Substitutions in a minibinder against a bacterial RelE/ParE family toxin

The starting design was a helical minibinder of 63 residues, modelled against a bacterial RelE/ParE family toxin from a type II toxin-antitoxin system. All structures and binding effects described here were computed, and none was measured.

Target sequence: MVQYNMDKENYLIYEGVFFRIEWFYDKAGYSQAFEYFRKASPSQKRKFLMLIKKIGDFGKIFDKTKFRYEGDEIYAFKPQPDRYLCFFKKGQKIIVTNGFCKRTNKLPLAEKTIALENKKIYEHLYEE

Starting design: MLSREEIVKLLRESIARNGDKGLGFQEFMKLYKAKVNWKEFDSSEMHRLFRIIDATIDEIEEE

The predicted pose of the binder on its target:
């Protein structure tokens, strides 16, 4: 097994009281979620970062209009109309895998598939 | 790890004590974190906790 030492400061979105929230980066150093965020409008960036702070600092995960379970241990931040998919990781972490603009009430299967594949990759890279 | 019944009781008491779901939930998370080994809380445990919280809030909103 190959161990990767990754600079956690480059992956950090926010270090909160309840959760540390990070961008997922693949082996090539690419984060779809960060690239989506980088291209978002200033208004949408602010909405997402406000949710990040609320959840990171207060564990505020009960409000389905802002944070929702999407099945298969995948969750979503909902700074509408954008969504950012994520999963929980040991050590009070939330790993943000991909972002997209939601056009309907249903989660696109393609986006959930991306999140599940990135979760698998993440768990293989950092399991130890 | 607390049982489902213990989690539900703690959450309901915290919400009732605060008179506000937001503040009540915030108190619940603080108390729950103190009762478990939060640093070692894995994704399965977190998912279980979320499912219990979600179901409990749904019940409260239907009352």
């Amino acid at each position: 097994m190959v161990q990767y030492n990754m600079d956690k400061e480059n992956y950090l979105i926010y270090e909160g009281v309840f959760f540390r929230i990070e961008w997922f980066y693949d082996k090539a150093g690419y984060s779809q979620a960060f690239e989506y965020f980088r291209k978002a409008s200033p208004s949408q960036k602010r909405k997402f970062l406000m949710l990040i702070k609320k959840i990171g600092d207060f564990g505020k995960i009960f409000d389905k209009t802002k944070f929702r379970y999407e099945g298969d241990e995948i969750y979503a931040f909902k700074p509408q109309p954008d969504r950012y998919l994520c999963f929980f990781k040991k050590g009070q972490k939330i790993i943000v895998t991909n972002g997209f603009c939601k056009r309907t009430n249903k989660l696109p299967l393609a986006e959930k598939t991306i999140a599940l594949e990135n979760k698998k990759i993440y768990e293989h890279l950092y399991e130890e | 790890m607390l049982s489902r019944e213990e989690i539900v009781k703690l959450l309901r008491e915290s919400i009732a004590r605060n008179g506000d779901k937001g503040l009540g939930f915030q108190e619940f998370m603080k108390l729950y974190k103190a009762k478990v080994n939060w640093k070692e809380f894995d994704s399965s445990e977190m998912h279980r906790l979320f499912r219990i919280i979600d179901a409990t809030i749904d019940e409260i909103e239907e009352e």

The binder met the target with two helices and the loop between them. In helix 2, Phe25 lay along the target loop from Gly59 to Phe62, while Met29 and Lys33 rested on target Phe18. In the connecting loop, Trp38 touched target Phe19 and Glu40 paired with target Lys90. Helix 3 laid Ser43, Met46, His47, Phe50 and Arg51 across the target's aromatic strand residues, and its Asp54 and Asp58 formed salt bridges with target Lys64. This design was the first baseline.

1. The first candidate had glutamate in place of His47, a helix 3 residue that touched target Tyr69 and Glu73 and hydrogen-bonded to target Tyr75. It ranked far lower than the baseline. The binder could not be placed reliably, so its new contacts were unknown. Losing the histidine's bond and setting a negative charge beside target Glu73 were plausible causes.

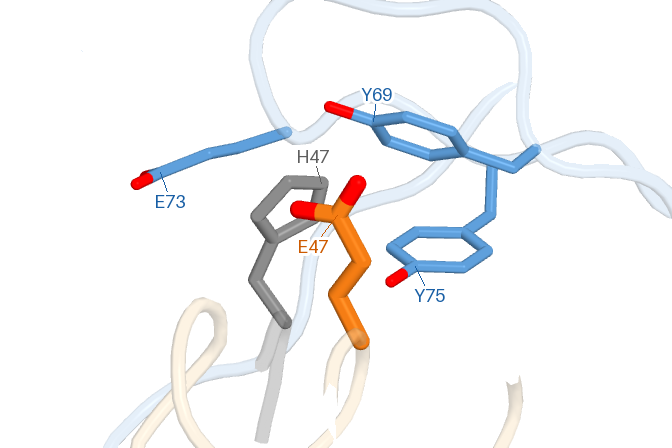
Glutamate in place of His47 near target Tyr69, Glu73 and Tyr75, with the old side chain gray, the new one orange and target residues blue. Here and below, any dashes link polar atoms that lie close in one sampled model; the text follows the consensus of the predictions, so the two can differ.

2. Glutamate went in place of Gly22, in helix 2, which only grazed target Phe62. Computed binding went up, and this candidate became the baseline. Glu22 lay against Phe62, and binder Lys39 gained a backbone hydrogen bond with target Gly91, although binder Asp54 lost its salt bridge to target Lys64. The added packing probably helped, as may glutamate's greater preference for a helix.

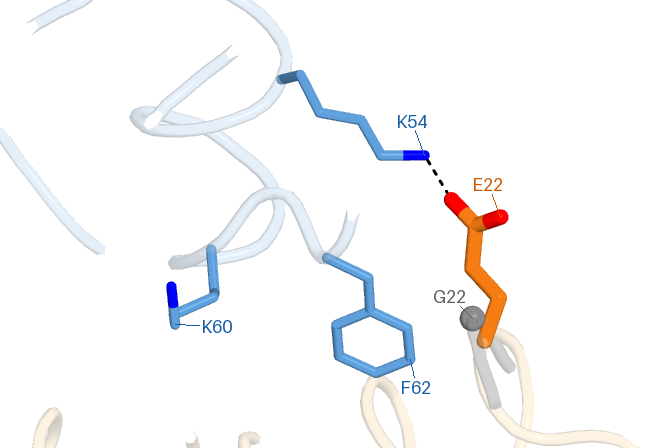
Glutamate in place of Gly22, with target Lys54, Lys60 and Phe62.

3. Leucine was tried in place of Lys30, a helix 2 residue in marginal contact with target Phe18. The candidate was far inferior by the score. Leu30 settled against Phe18 and no other contact changed, so the contacts did not explain the drop.

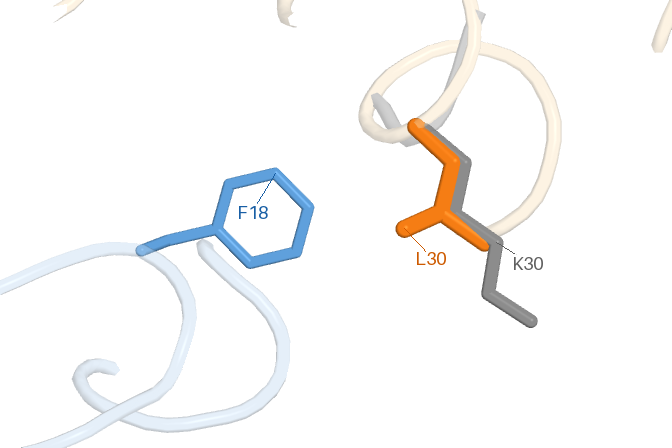
Leucine in place of Lys30, beside target Phe18.

4. This candidate carried isoleucine in place of Phe50, whose ring reached from helix 3 to target Phe19, Gly59, Lys60, Tyr75 and Phe88. Computed binding went down sharply. Ile50 kept Tyr75 and Phe88 and reached target Ile61, but lost the other partners. A shorter, branched side chain probably could not fill this broad aromatic site.

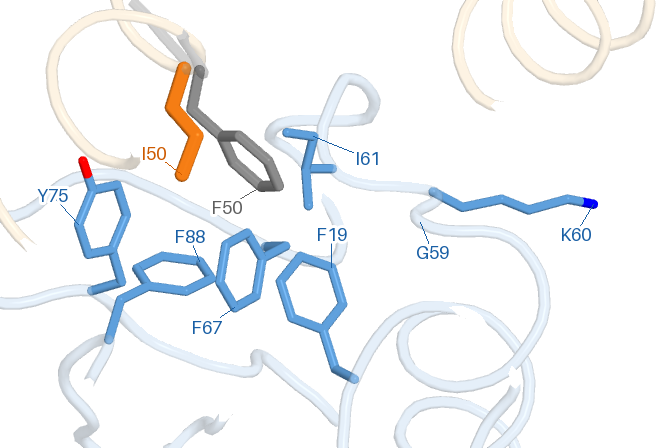
Isoleucine in place of Phe50, among target Phe19, Gly59, Lys60, Ile61, Phe67, Tyr75 and Phe88.

5. Alanine was put in place of Ser43, which rested on target Phe88 near the start of helix 3. The candidate ranked lower. Ala43 still touched Phe88, and binder Asp42 gained contact with target Lys90. The serine hydroxyl may have mattered locally, though no lost contact showed how.

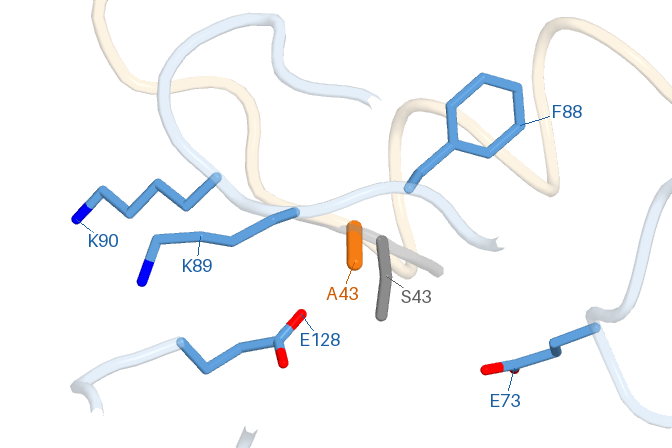
Alanine in place of Ser43, near target Glu73, Phe88, Lys89 and Lys90.

6. The substitution was leucine in place of Phe41, a loop residue that only brushed target Lys90 and Gly91. Computed binding went up by a large margin, and Leu41 joined Glu22 in the baseline. The leucine itself hardly reached the target either. Elsewhere, binder Gln26 and Ser43 gained hydrogen bonds to the backbone of target Phe58 and Phe88, respectively. The benefit was probably indirect, with a smaller side chain letting the loop and helices settle differently.

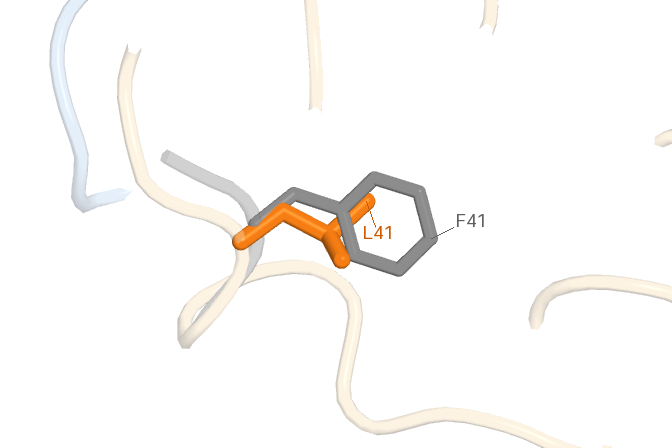
Leucine in place of Phe41, with no target residue near enough to be drawn.

7. Glycine went in place of Arg51, which leaned from helix 3 onto target Tyr69. This candidate was inferior by the score. Gly51 held no consistent contact with the target. Uncovering the tyrosine and making the helix more flexible could each have contributed.

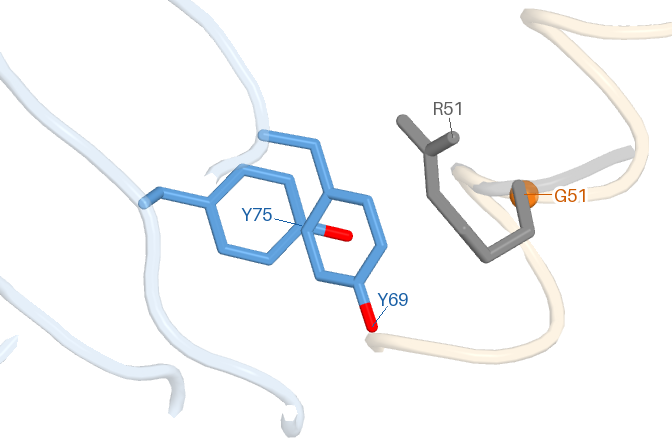
Glycine in place of Arg51, with target Tyr69 and Tyr75.

8. Arginine was tried in place of His47, which sat among target Tyr69, Glu73 and Tyr75 and hydrogen-bonded to the last of these. Computed binding went down steeply. Arg47 touched only Tyr69, forming a hydrogen bond there, while binder Ser43 bonded to target Glu73. The new bonds apparently could not replace the fit of a compact ring bonded to Tyr75.

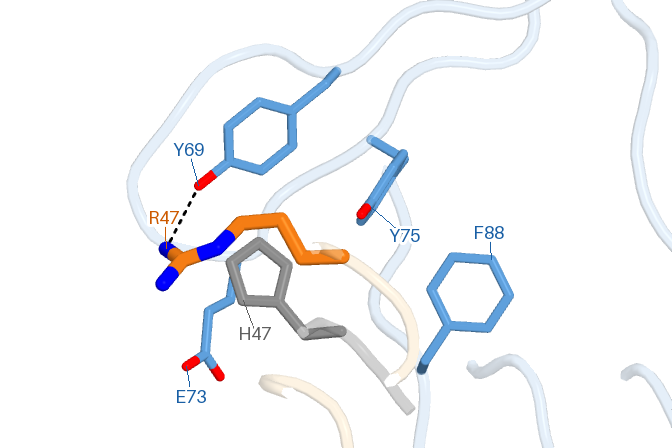
Arginine in place of His47, among target Tyr69, Glu73, Tyr75 and Phe88.

9. This candidate had methionine in place of Arg51, the helix 3 neighbour of target Tyr69. It ranked about level with the baseline and was not carried forward. Met51 kept the contact with Tyr69. Set beside the glycine result, this suggested that the body of the side chain mattered more than its positive charge.

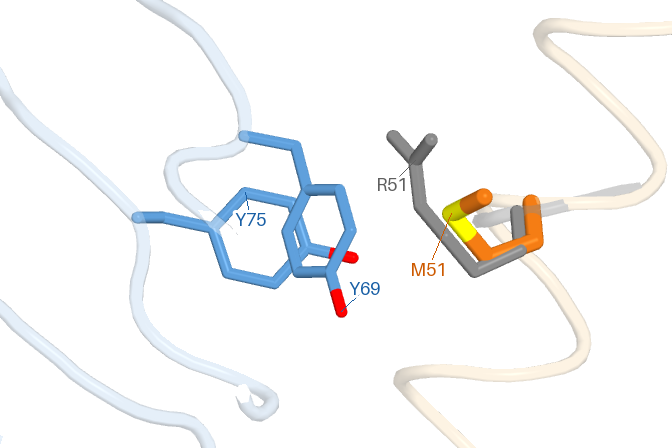
Methionine in place of Arg51, with target Tyr69 and Tyr75.

10. Histidine was put in place of Lys39, a loop residue that touched target Gln92 and shared a backbone hydrogen bond with target Gly91. Computed binding was essentially unchanged, and the baseline stood. His39 kept the bond and rested on Gly91 instead of Gln92. A bond between backbones needs no particular side chain, which probably explained the tolerance.

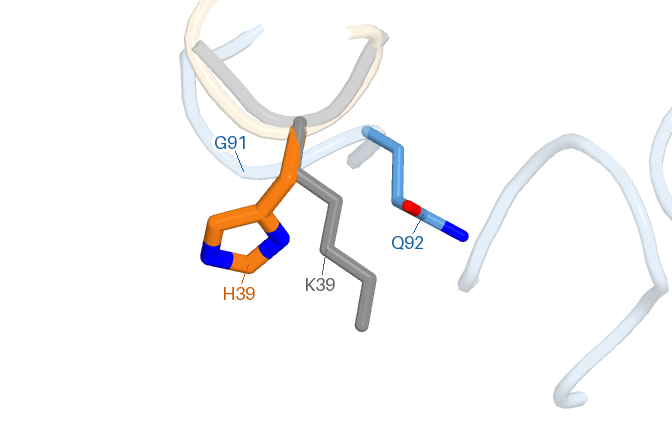
Histidine in place of Lys39, beside target Gly91 and Gln92.

11. Glycine went in place of Asp54, in helix 3, which in this baseline formed a salt bridge with target Lys60. The candidate ranked lower. Gly54 had no lasting target contact, and binder Gln26 came away from target Phe58. Binder Glu22 paired with Lys60 instead, but this apparently did not offset the missing aspartate or a looser helix.

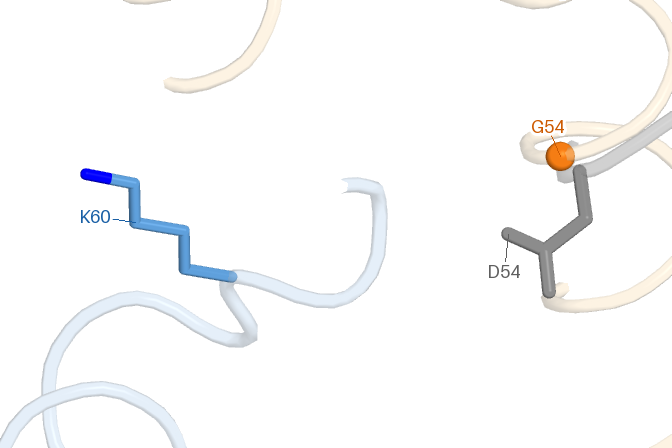
Glycine in place of Asp54, near target Lys60.

12. The substitution was tryptophan in place of Lys21, a helix 2 residue lying against target Phe62. By the score, the result was far inferior. Trp21 found no stable partner, and binder Glu22 also left Phe62, pairing with target Lys60. The bulky indole may have been unable to lie where the slender lysine had, disturbing this end of the helix.

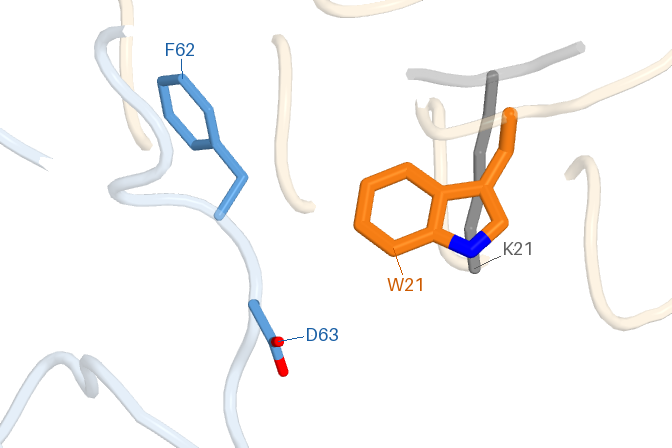
Tryptophan in place of Lys21, with target Phe62 and Asp63.

13. Phenylalanine was tried in place of Arg51, which covered target Tyr69. Computed binding stayed about the same, so arginine was retained. Phe51 also lay on Tyr69, while a few contacts elsewhere were exchanged. Arginine, methionine and phenylalanine had thus served about equally, consistent with a need for enough bulk to reach the tyrosine.

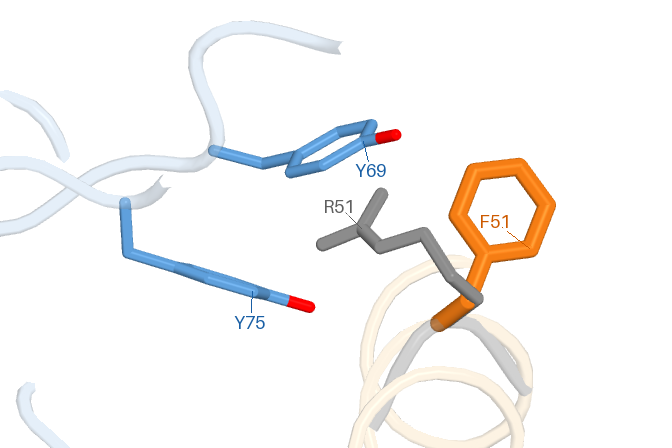
Phenylalanine in place of Arg51, with target Tyr69 and Tyr75.

14. This candidate carried phenylalanine in place of His47, which touched target Tyr69, Glu73 and Tyr75 and hydrogen-bonded to Tyr75. It ranked far lower. Phe47 touched the same residues but could not form the bond. A ring alone was therefore insufficient, and the site seemed to need histidine's combination of compact shape and polar nitrogens.

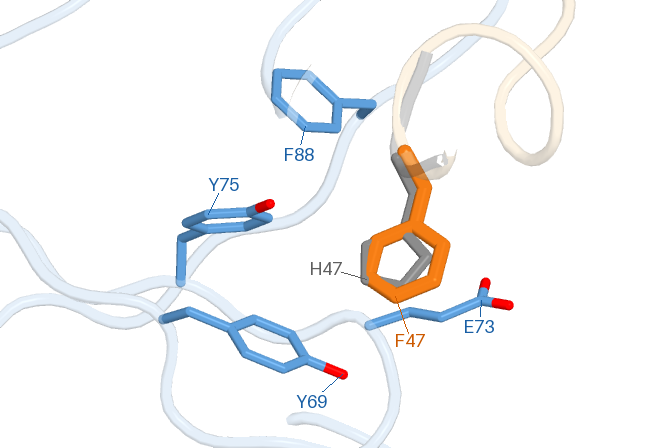
Phenylalanine in place of His47, among target Tyr69, Glu73, Tyr75 and Phe88.

15. Isoleucine was put in place of Met46, which extended from helix 3 to target Phe19 and Phe88. Computed binding went down. Ile46 reached both rings, but binder Gln26 and Ser43 lost their hydrogen bonds to the target backbone. Flexible, unbranched methionine probably followed the aromatic surface more closely.

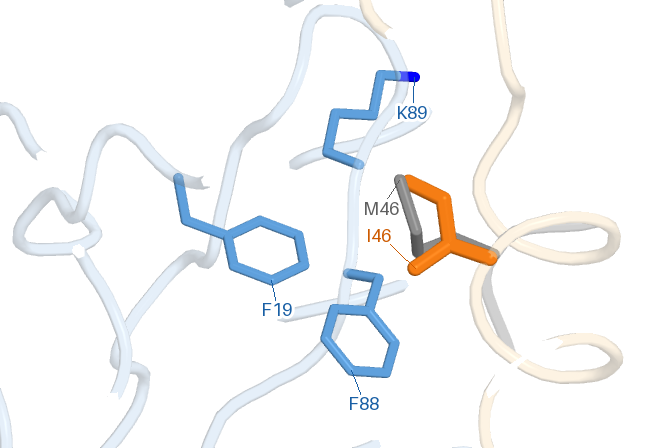
Isoleucine in place of Met46, near target Phe19, Phe88 and Lys89.

16. Threonine went in place of Phe25, whose ring lay across target Gly59, Lys60 and Phe62 from helix 2. The candidate was superior by the score and became the baseline. Thr25 touched only Lys60, but binder Met29 now reached target Gly59 and Lys60, and binder Lys33 reached target Val17. The smaller residue may have let the rest of helix 2 seat more closely. Binder Gln26 and Ser43 lost their bonds to the target backbone here too, so those bonds appeared dispensable.

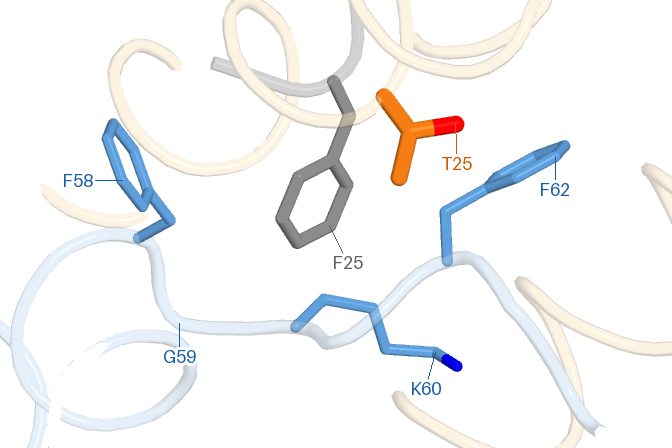
Threonine in place of Phe25, with target Phe58, Gly59, Lys60 and Phe62.

The best design overall combined glutamate in place of Gly22, threonine in place of Phe25 and leucine in place of Phe41. It ranked far higher than the starting design, and its interface was predicted with confidence.

Final design: MLSREEIVKLLRESIARNGDKELGTQEFMKLYKAKVNWKELDSSEMHRLFRIIDATIDEIEEE

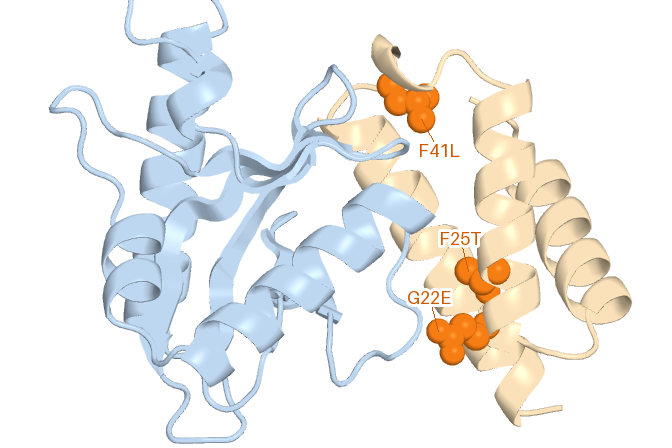
The whole final complex, with the target pale blue, the binder pale orange and the side chains that differ from the start as orange spheres.

Against this target, the predictions favored a helix 3 closely fitted to the aromatic strands. That meant histidine at binder position 47 to bond with target Tyr75, phenylalanine at 50 to fill the broad aromatic site, and methionine at 46 and serine at 43 against target Phe88. Binder position 51 accepted varied side chains large enough to cover target Tyr69, and aspartate at 54 suited target Lys60.

In helix 2, the predictions favored Lys21 and Glu22 against target Phe62, with Glu22 also pairing with target Lys54 in the final model. They also preferred threonine to phenylalanine at binder position 25. In the binder's loop, leucine was preferred to phenylalanine at 41, while position 39 bonded through its backbone and accepted lysine or histidine.

The substitutions to avoid in the binder, by these predictions, were glutamate, arginine or phenylalanine at 47, isoleucine at 46 or 50, tryptophan at 21, leucine at 30, alanine at 43, and glycine at helical positions 22, 51 and 54.